Q: The target is a cupin domain-containing protein from Aneurinibacillus, possibly just one domain of it.

Target sequence: MQVVKLKNLIEEKQIARAKVLSFDKGDIVNLQVKTGEKIARHQTPCDAVVTVVSGEVLFSAGEEAVRLTPGMLIHLKPHEDHELLAIEDASLLVMKIGENRNCGHHG

Starting nanobody, numbered sequentially along the chain: QVQLVESGGGLVQPGGRLRLSCAASGFTFKSFAMQWYRQSPGTERELVAAIDAGGKPTDYGDSVKGRFTISRDNAKTTVYLEMNSLKPEDTATYYCSAYTLTEGYWGRGTQVTVSS

The predicted pose of the binder on its target:
């Protein structure tokens, strides 16, 4: 059993990333983003799940945009283009799901 | 290892032009958004230009719009910044950056000096 307590990482940075859990079939990264910051369109090679721990983001994939708040999850297919804009200071968990050889979790 | 290596900086006169390159290795370049930032001594790092993974420019800093062009070549795993009509105010260290939701990388920077 691995237990992680999330920390505030954006007192000194506009965007911060911490890998909080890592195992054979997944990586979980805590992404923290200050209001107004954007992560431009990009893609990942495996399935990913994004959920909001606190705050609010506008999350876009393909032609769709969704306002993500705590209690919501979004699933991204492999190679699906996506982008993010922080509407409020936000803390998210980004879970990349799949075996390391297919997802690049440790390399 | 992930590496971002900037090049093409130097000394140039006002009104001149330069082309910066950022050679990337150690990650799947075509999946990442890429950005150029700059920083002068005593200032905060500021966004110069951004380009998405598909090669579409997505942002330019207000002071460089119309003068600078970002582009990328996925086959060469390189991002470029074409800088035209350079001004003394463009003097800075220019940094290449690569981002996804879960990953963020920075280069060591290349110096651009615009002076008579």
């Amino acid at each position: 059993m691995q237990v992680v307590k999330l920390k505030n990482l954006i007192e000194e940075k506009q965007i911060a990333r911490a890998k909080v859990l890592s195992f054979d079939k997944g990586d979980i990264v805590n992404l923290q983003v200050k209001t107004g910051e954007k992560i431009a369109r990009h893609q990942t090679p495996c399935d990913a799940v994004v959920t909001v721990v606190s705050g609010e983001v506008l999350f876009s994939a393909g032609e769709e945009a969704v306002r993500l708040t705590p209690g919501m999850l979004i699933h991204l297919k492999p190679h699906e283009d996506h982008e993010l804009l922080a509407i409020e200071d936000a803390s998210l968990l980004v879970m990349k799901i799949g075996e390391n050889r297919n997802c690049g979790h440790h390399g | 290892q992930v590496q971002l290596v900037e090049s093409g900086g130097g000394l140039v006169q006002p009104g001149g032009r330069l082309r910066l390159s950022c050679a990337a290795s150690g990650f799947t370049f075509k999946s990442f958004a890429m950005q150029w930032y700059r920083q002068s001594p005593g200032t905060e790092r500021e966004l110069v230009a951004a380009i998405d993974a598909g090669g579409k420019p997505t942002d330019y800093g207000d002071s460089v719009k119309g003068r600078f062009t970002i582009s990328r070549d996925n086959a060469k795993t390189t991002v470029y910044l074409e800088m035209n009509s350079l001004k003394p105010e463009d003097t800075a260290t220019y940094y290449c950056s690569a981002y996804t939701l879960t990953e963020g990388y920075w280069g060591r920077g290349t110096q651009v000096t615009v002076s008579s």

A: Every structure and outcome here is computed, so each verdict reflects a predicted interface rather than a laboratory measurement.

Q: What happens with leucine in place of Thr58 and asparagine in place of Glu103 in the nanobody?

A: The calculation strongly disfavors this mutant. Thr58, in CDR2, only grazes the target's Ala40, while Glu103, in CDR3, makes a backbone hydrogen bond to the target's Arg17. The mutant has no reliable pose, and either mutation could be responsible.

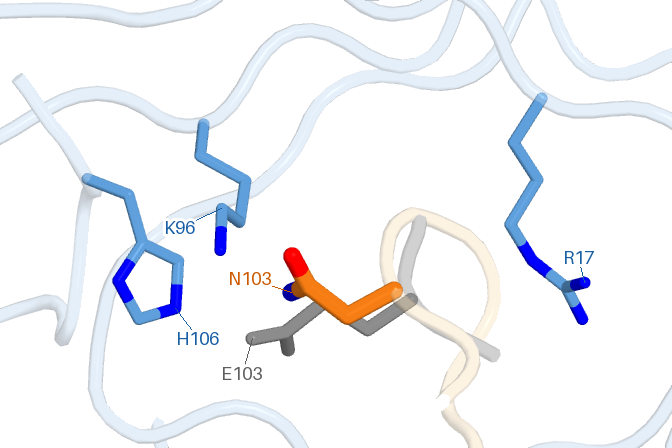
Asparagine in place of Glu103, with the old side chain gray, the new one orange, and target residues Arg17, Lys96 and His106 blue. Dashes in these pictures mark polar contacts in a single prediction; the text counts only contacts that most of the models share.

Q: And tyrosine in place of Phe32, with lysine in place of Ala33?

A: That is a far poorer predicted binder. In CDR1, Phe32 brushes the target's His42 and Ala33 rests against its Ala40. The mutant cannot be placed confidently. Lysine may be too long for that spot, though the tyrosine could also contribute.

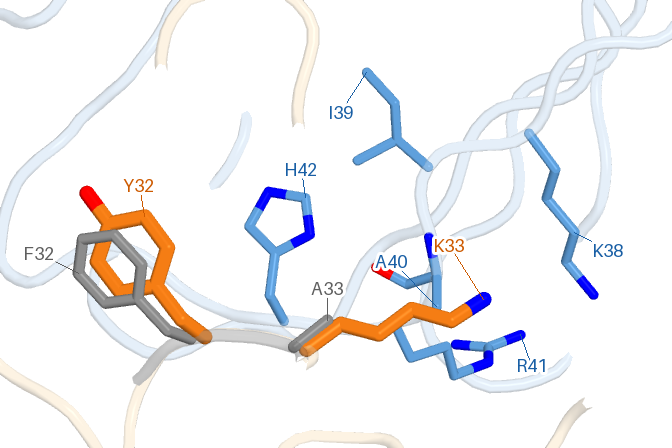
Tyrosine and lysine in place of Phe32 and Ala33, overlaid on the parent pose near target residues Lys38 to His42.

Q: What about isoleucine in place of Ala33 and aspartate in place of Glu103?

A: This pair is disfavored by the calculation, and its pose is uncertain. Branched isoleucine might crowd the target's Ala40, or the shorter acid might suit the surroundings of its Arg17 less well.

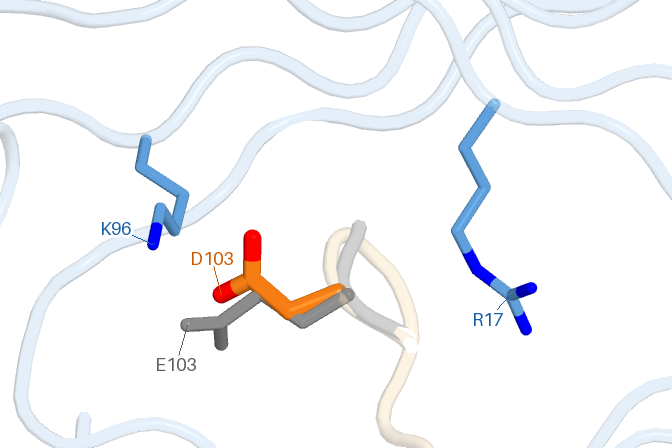
Aspartate in place of Glu103, overlaid on the parent pose beside target Arg17 and Lys96.

Q: How does histidine in place of Leu101 fare, with proline in place of Thr102?

A: Predicted binding is much poorer. Leu101, in CDR3, nestles among the target's Leu31, Ile39, His42, Phe59, His82, Leu84 and Val94, and its backbone hydrogen-bonds to Arg17 and His42. Neighboring Thr102 lies against the target's Val29 and Val94. No dependable pose remains, perhaps because histidine is too polar for this largely hydrophobic pocket or proline distorts the loop.

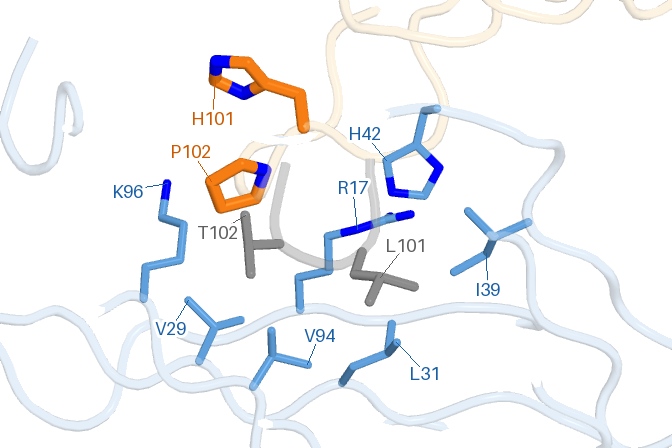
Histidine and proline in place of Leu101 and Thr102, overlaid on the parent pose near target Val29, Leu31, Ile39 and Val94.

Q: What does alanine in place of Thr58 do?

A: The calculation favors it, and this mutant becomes the parent sequence. Threonine grazes the target's Ala40, and alanine lightly touches both Lys38 and Ala40. A smaller side chain may sit more easily at this edge, but such faint contacts hardly explain the gain.

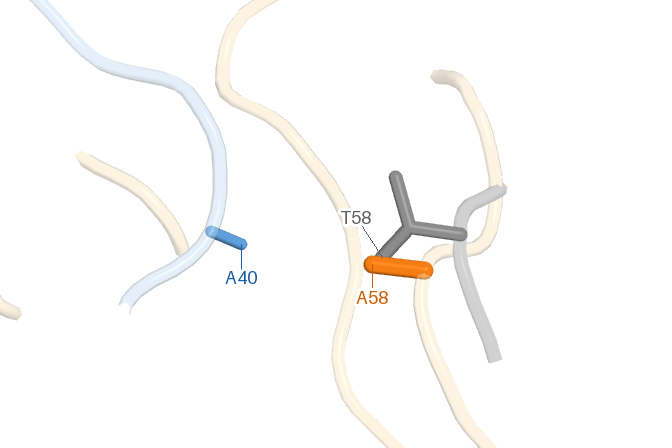
Alanine in place of Thr58, beside target Ala40.

Q: And asparagine in place of Ser31, with lysine in place of Tyr105?

A: This mutant is heavily disfavored by the calculation. Ser31, in CDR1, lies against the target's Gln43, and their backbones share a hydrogen bond. Tyr105, in CDR3, has no consistent target contact. The pose becomes unreliable, and the contacts do not reveal which mutation matters.

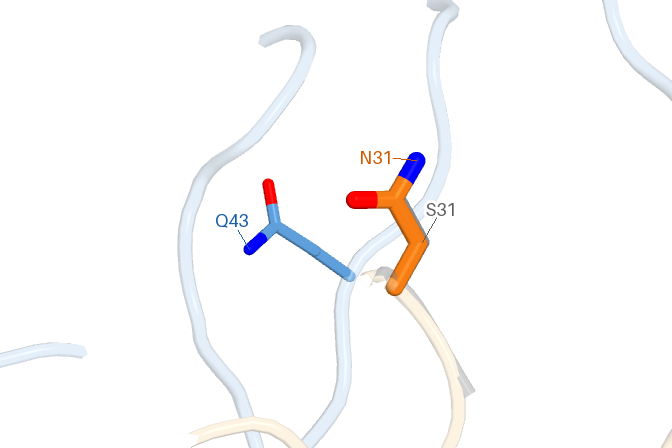
Asparagine in place of Ser31, overlaid on the parent pose beside target Gln43.

Q: Suppose isoleucine goes in place of both Thr100 and Leu101?

A: The result is a much poorer predicted binder, with no convincing pose. In the parent, Thr100 leans on the target's His42 and bonds through its backbone to Arg17, next to Leu101 in the pocket. Isoleucine is as hydrophobic as leucine but branches nearer the backbone, so shape may matter, though the mutation at 100 could equally be the cause.

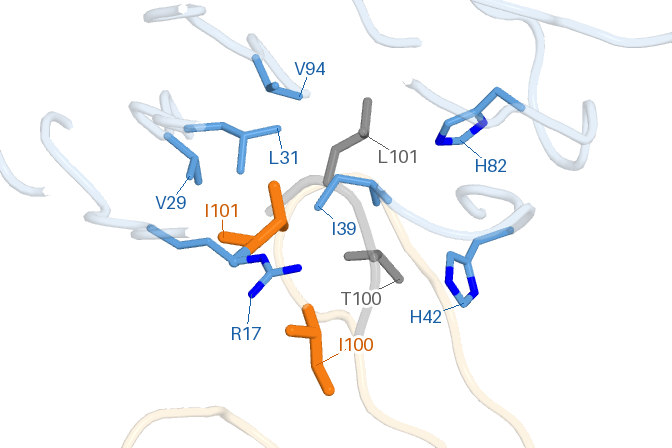
Isoleucine in place of Thr100 and Leu101, with target Arg17, Leu31, Ile39, His42 and Val94.

Q: What about leucine in place of Ser31 and glycine in place of Ala33?

A: The calculation disfavors them by a wide margin. The parent's contacts with the target's Gln43 and Ala40 give way to an uncertain pose. Glycine removes the methyl group that meets Ala40 and loosens the backbone, but this pair alone cannot single it out.

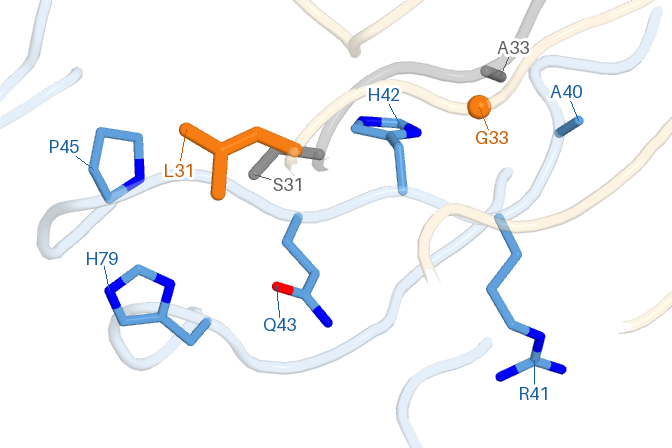
Leucine and glycine in place of Ser31 and Ala33, with target Ala40, Gln43 and Pro45.

Q: And leucine in place of Ser31 with serine in place of Ala53?

A: This is a better predicted binder, and both mutations join the parent sequence. Leu31 keeps serine's contacts with the target's Gln43 and also reaches its Pro45, a natural nonpolar partner. Ser53, in CDR2, retains alanine's backbone hydrogen bond to the target's Arg41 and its contact with His42. The added packing may explain the gain, although neither mutation is tested alone. Leucine being acceptable here also points to glycine as the previous mutant's problem.

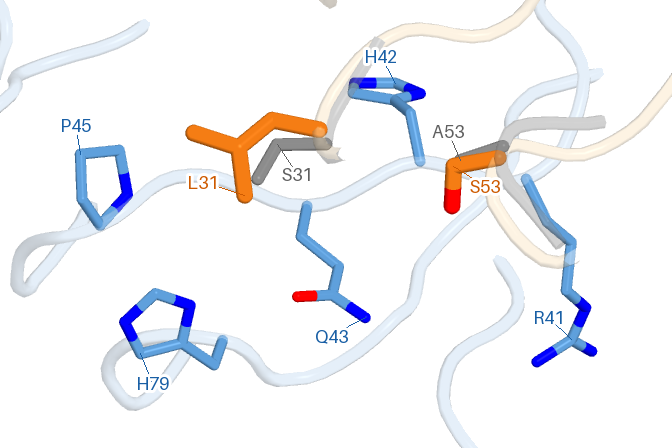
Leucine and serine in place of Ser31 and Ala53, with target Arg41, His42, Gln43 and Pro45.

Q: How does aspartate in place of Thr100 turn out?

A: It is strongly disfavored by the calculation. Aspartate preserves threonine's contacts with the target's Arg17 and His42 and even adds a salt bridge to Lys96, so the contacts do not explain the loss. Possibly, pulling a charge out of water costs more than the bridge repays.

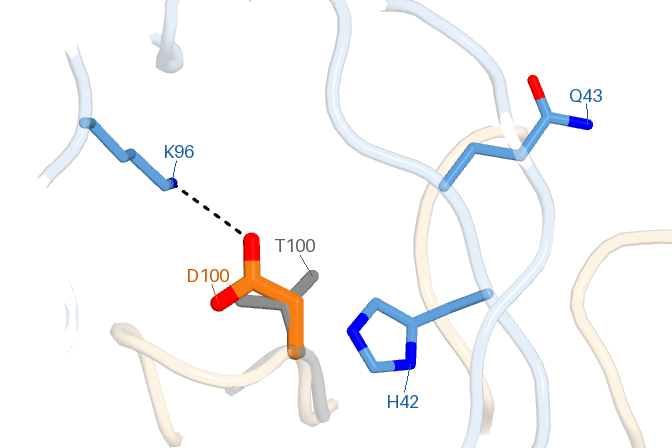
Aspartate in place of Thr100, with target His42, Gln43 and Lys96.

Q: What about histidine in place of Tyr99 and lysine in place of Leu101?

A: Together they make a far poorer predicted binder. Tyr99, in CDR3, lies against the target's Arg17 and Ile39 in the parent, while the mutant has no trustworthy pose. Putting a charge where leucine fills a hydrophobic pocket is the likelier cause, though that is an inference.

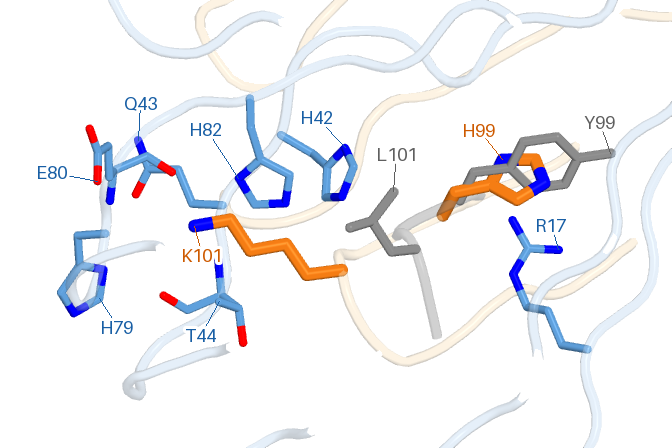
Histidine and lysine in place of Tyr99 and Leu101, overlaid on the parent pose near target Arg17, His42 and His82.

Q: And aspartate in place of Ala33?

A: The calculation disfavors it sharply, and the pose is no longer dependable. This time the mutation stands alone. Since lysine, isoleucine and glycine here also appear in poorer mutants, the target's Ala40 seems best matched by alanine's small nonpolar side chain.

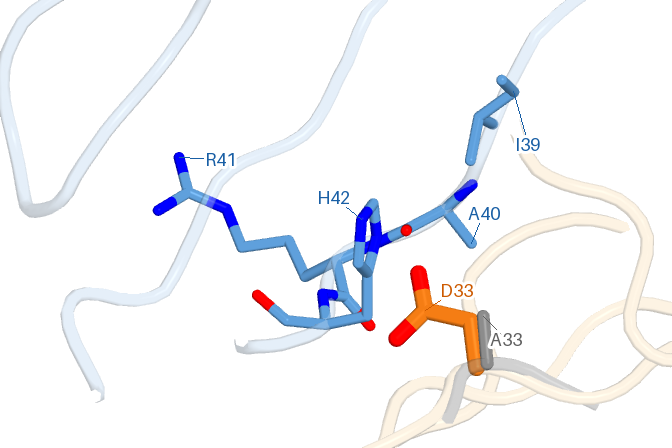
Aspartate in place of Ala33, overlaid on the parent pose near target Ile39 to His42.

Q: What does tyrosine in place of Thr102 do?

A: It gives a much poorer predicted binder. In the current parent, threonine sits against the target's Val29, Val94 and Lys96. Tyrosine touches all three and adds Thr44, so lost contacts are not the explanation. The ring may be too bulky beside the pocket.

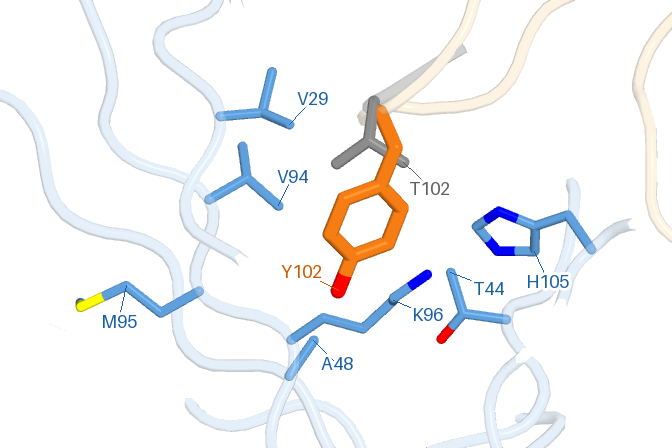
Tyrosine in place of Thr102, with target Val29, Thr44, Val94 and Lys96.

Q: And tyrosine in place of Asp52?

A: This mutation is heavily disfavored by the calculation. Asp52, in CDR2, rests against the target's Arg41, and tyrosine contacts both Arg41 and Ala40. Losing a negative charge near arginine might hurt, although the parent shows no salt bridge there. So might the added bulk.

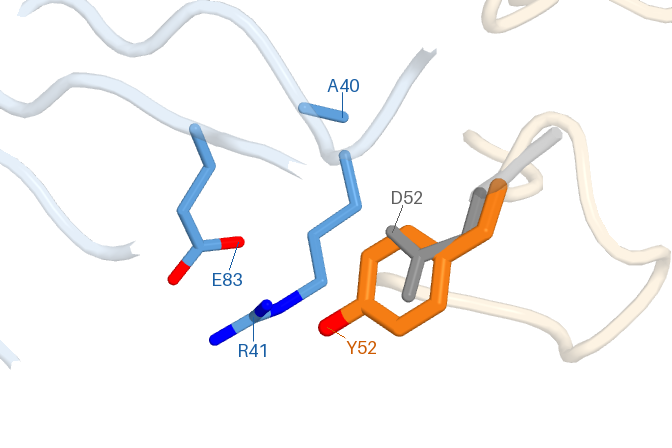
Tyrosine in place of Asp52, with target Ala40, Arg41 and Glu83.

Q: How about aspartate in place of Tyr99?

A: Predicted binding is about the same, so the parent sequence stays. Tyrosine's packing against the target's Arg17 and Ile39 is exchanged for a salt bridge with Arg17. The ring appears dispensable.

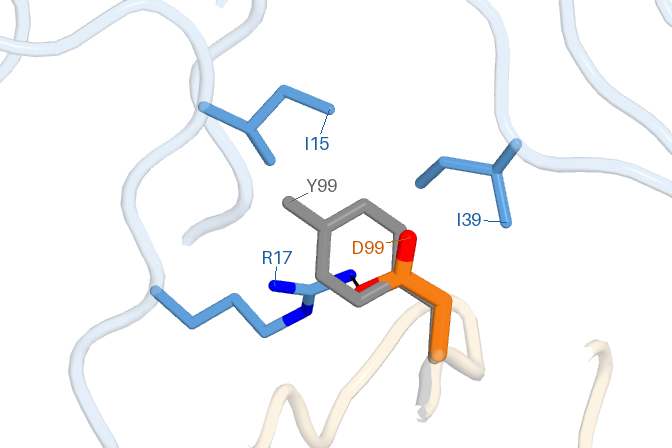
Aspartate in place of Tyr99, with target Ile15, Arg17 and Ile39.

Q: And valine in place of Tyr99?

A: Valine is favored by the calculation and enters the parent sequence. It only skims the target's Arg17, Ile39 and His42, so extra packing cannot explain the gain. A compact, uncharged residue may let CDR3 settle better than either tyrosine or aspartate does.

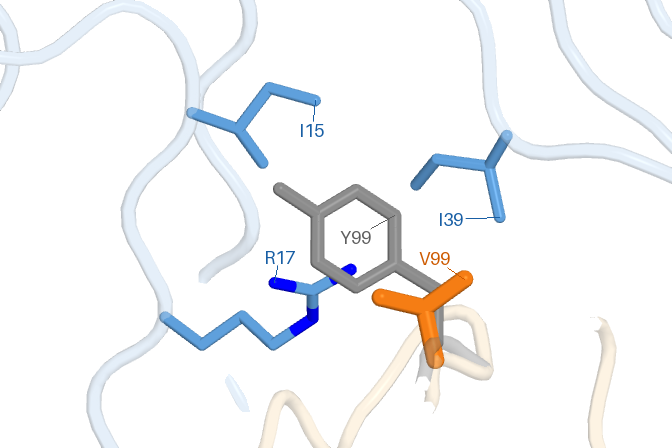
Valine in place of Tyr99, with target Ile15, Arg17 and Ile39.

Q: What about arginine in place of Lys30?

A: The calculation is essentially indifferent, and the parent keeps lysine. Neither side chain makes steady contact with the target from this CDR1 position, and the positive charge is preserved.

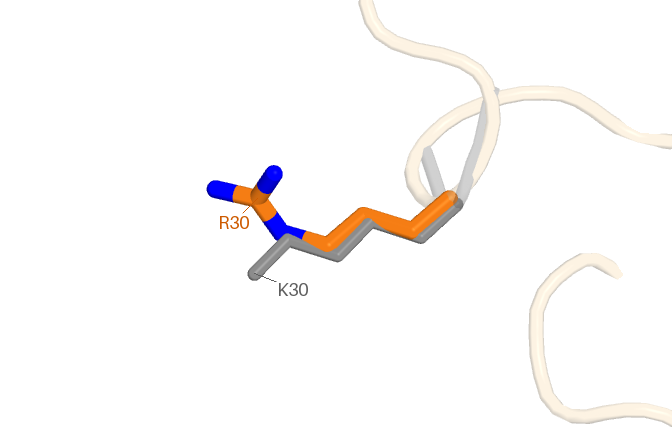
Arginine in place of Lys30, with no target residue near enough to draw.

Q: Which sequence comes out best overall?

A: The one carrying Leu31, Ser53, Ala58 and Val99. It is a far better predicted binder than the starting nanobody, with a confidently modelled interface.

Final sequence: QVQLVESGGGLVQPGGRLRLSCAASGFTFKLFAMQWYRQSPGTERELVAAIDSGGKPADYGDSVKGRFTISRDNAKTTVYLEMNSLKPEDTATYYCSAVTLTEGYWGRGTQVTVSS

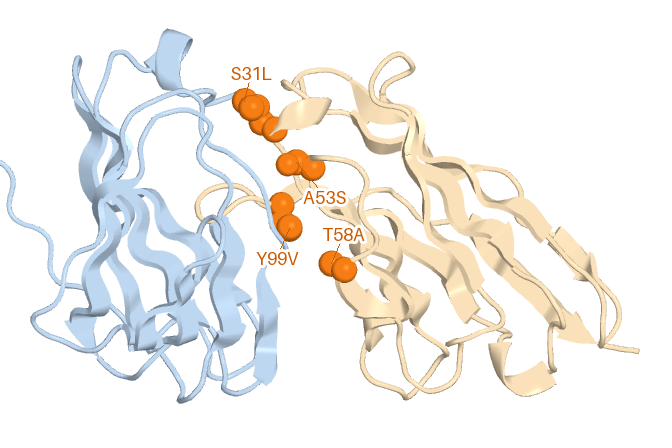
The final complex, with the target pale blue, the nanobody pale orange and the mutated side chains as orange spheres.

Q: What does this target want from a binder?

A: The predictions favor a CDR3 that seats Leu101 in the target's hydrophobic pocket, flanked by compact threonines at 100 and 102. The backbones of binder residues 100, 101 and 103 hydrogen-bond to the target's Arg17. In the final model, the target's Lys96 also makes a hydrogen bond with Thr102 and a salt bridge with Glu103.

Along the target's loop from Ala40 to Pro45, they favor small Ala33 against Ala40, Asp52 against Arg41, and backbone hydrogen bonds from Ser53 to Arg41 and from Leu31 to Gln43, with that leucine reaching Pro45. At the binder's periphery, alanine at 58 and valine at 99 are preferred to the larger originals.

The calculation argues against aspartate at binder positions 33 and 100 and tyrosine at 52 and 102, even where these add contacts. Replacing Leu101 also looks risky, although every such mutant carries a second mutation.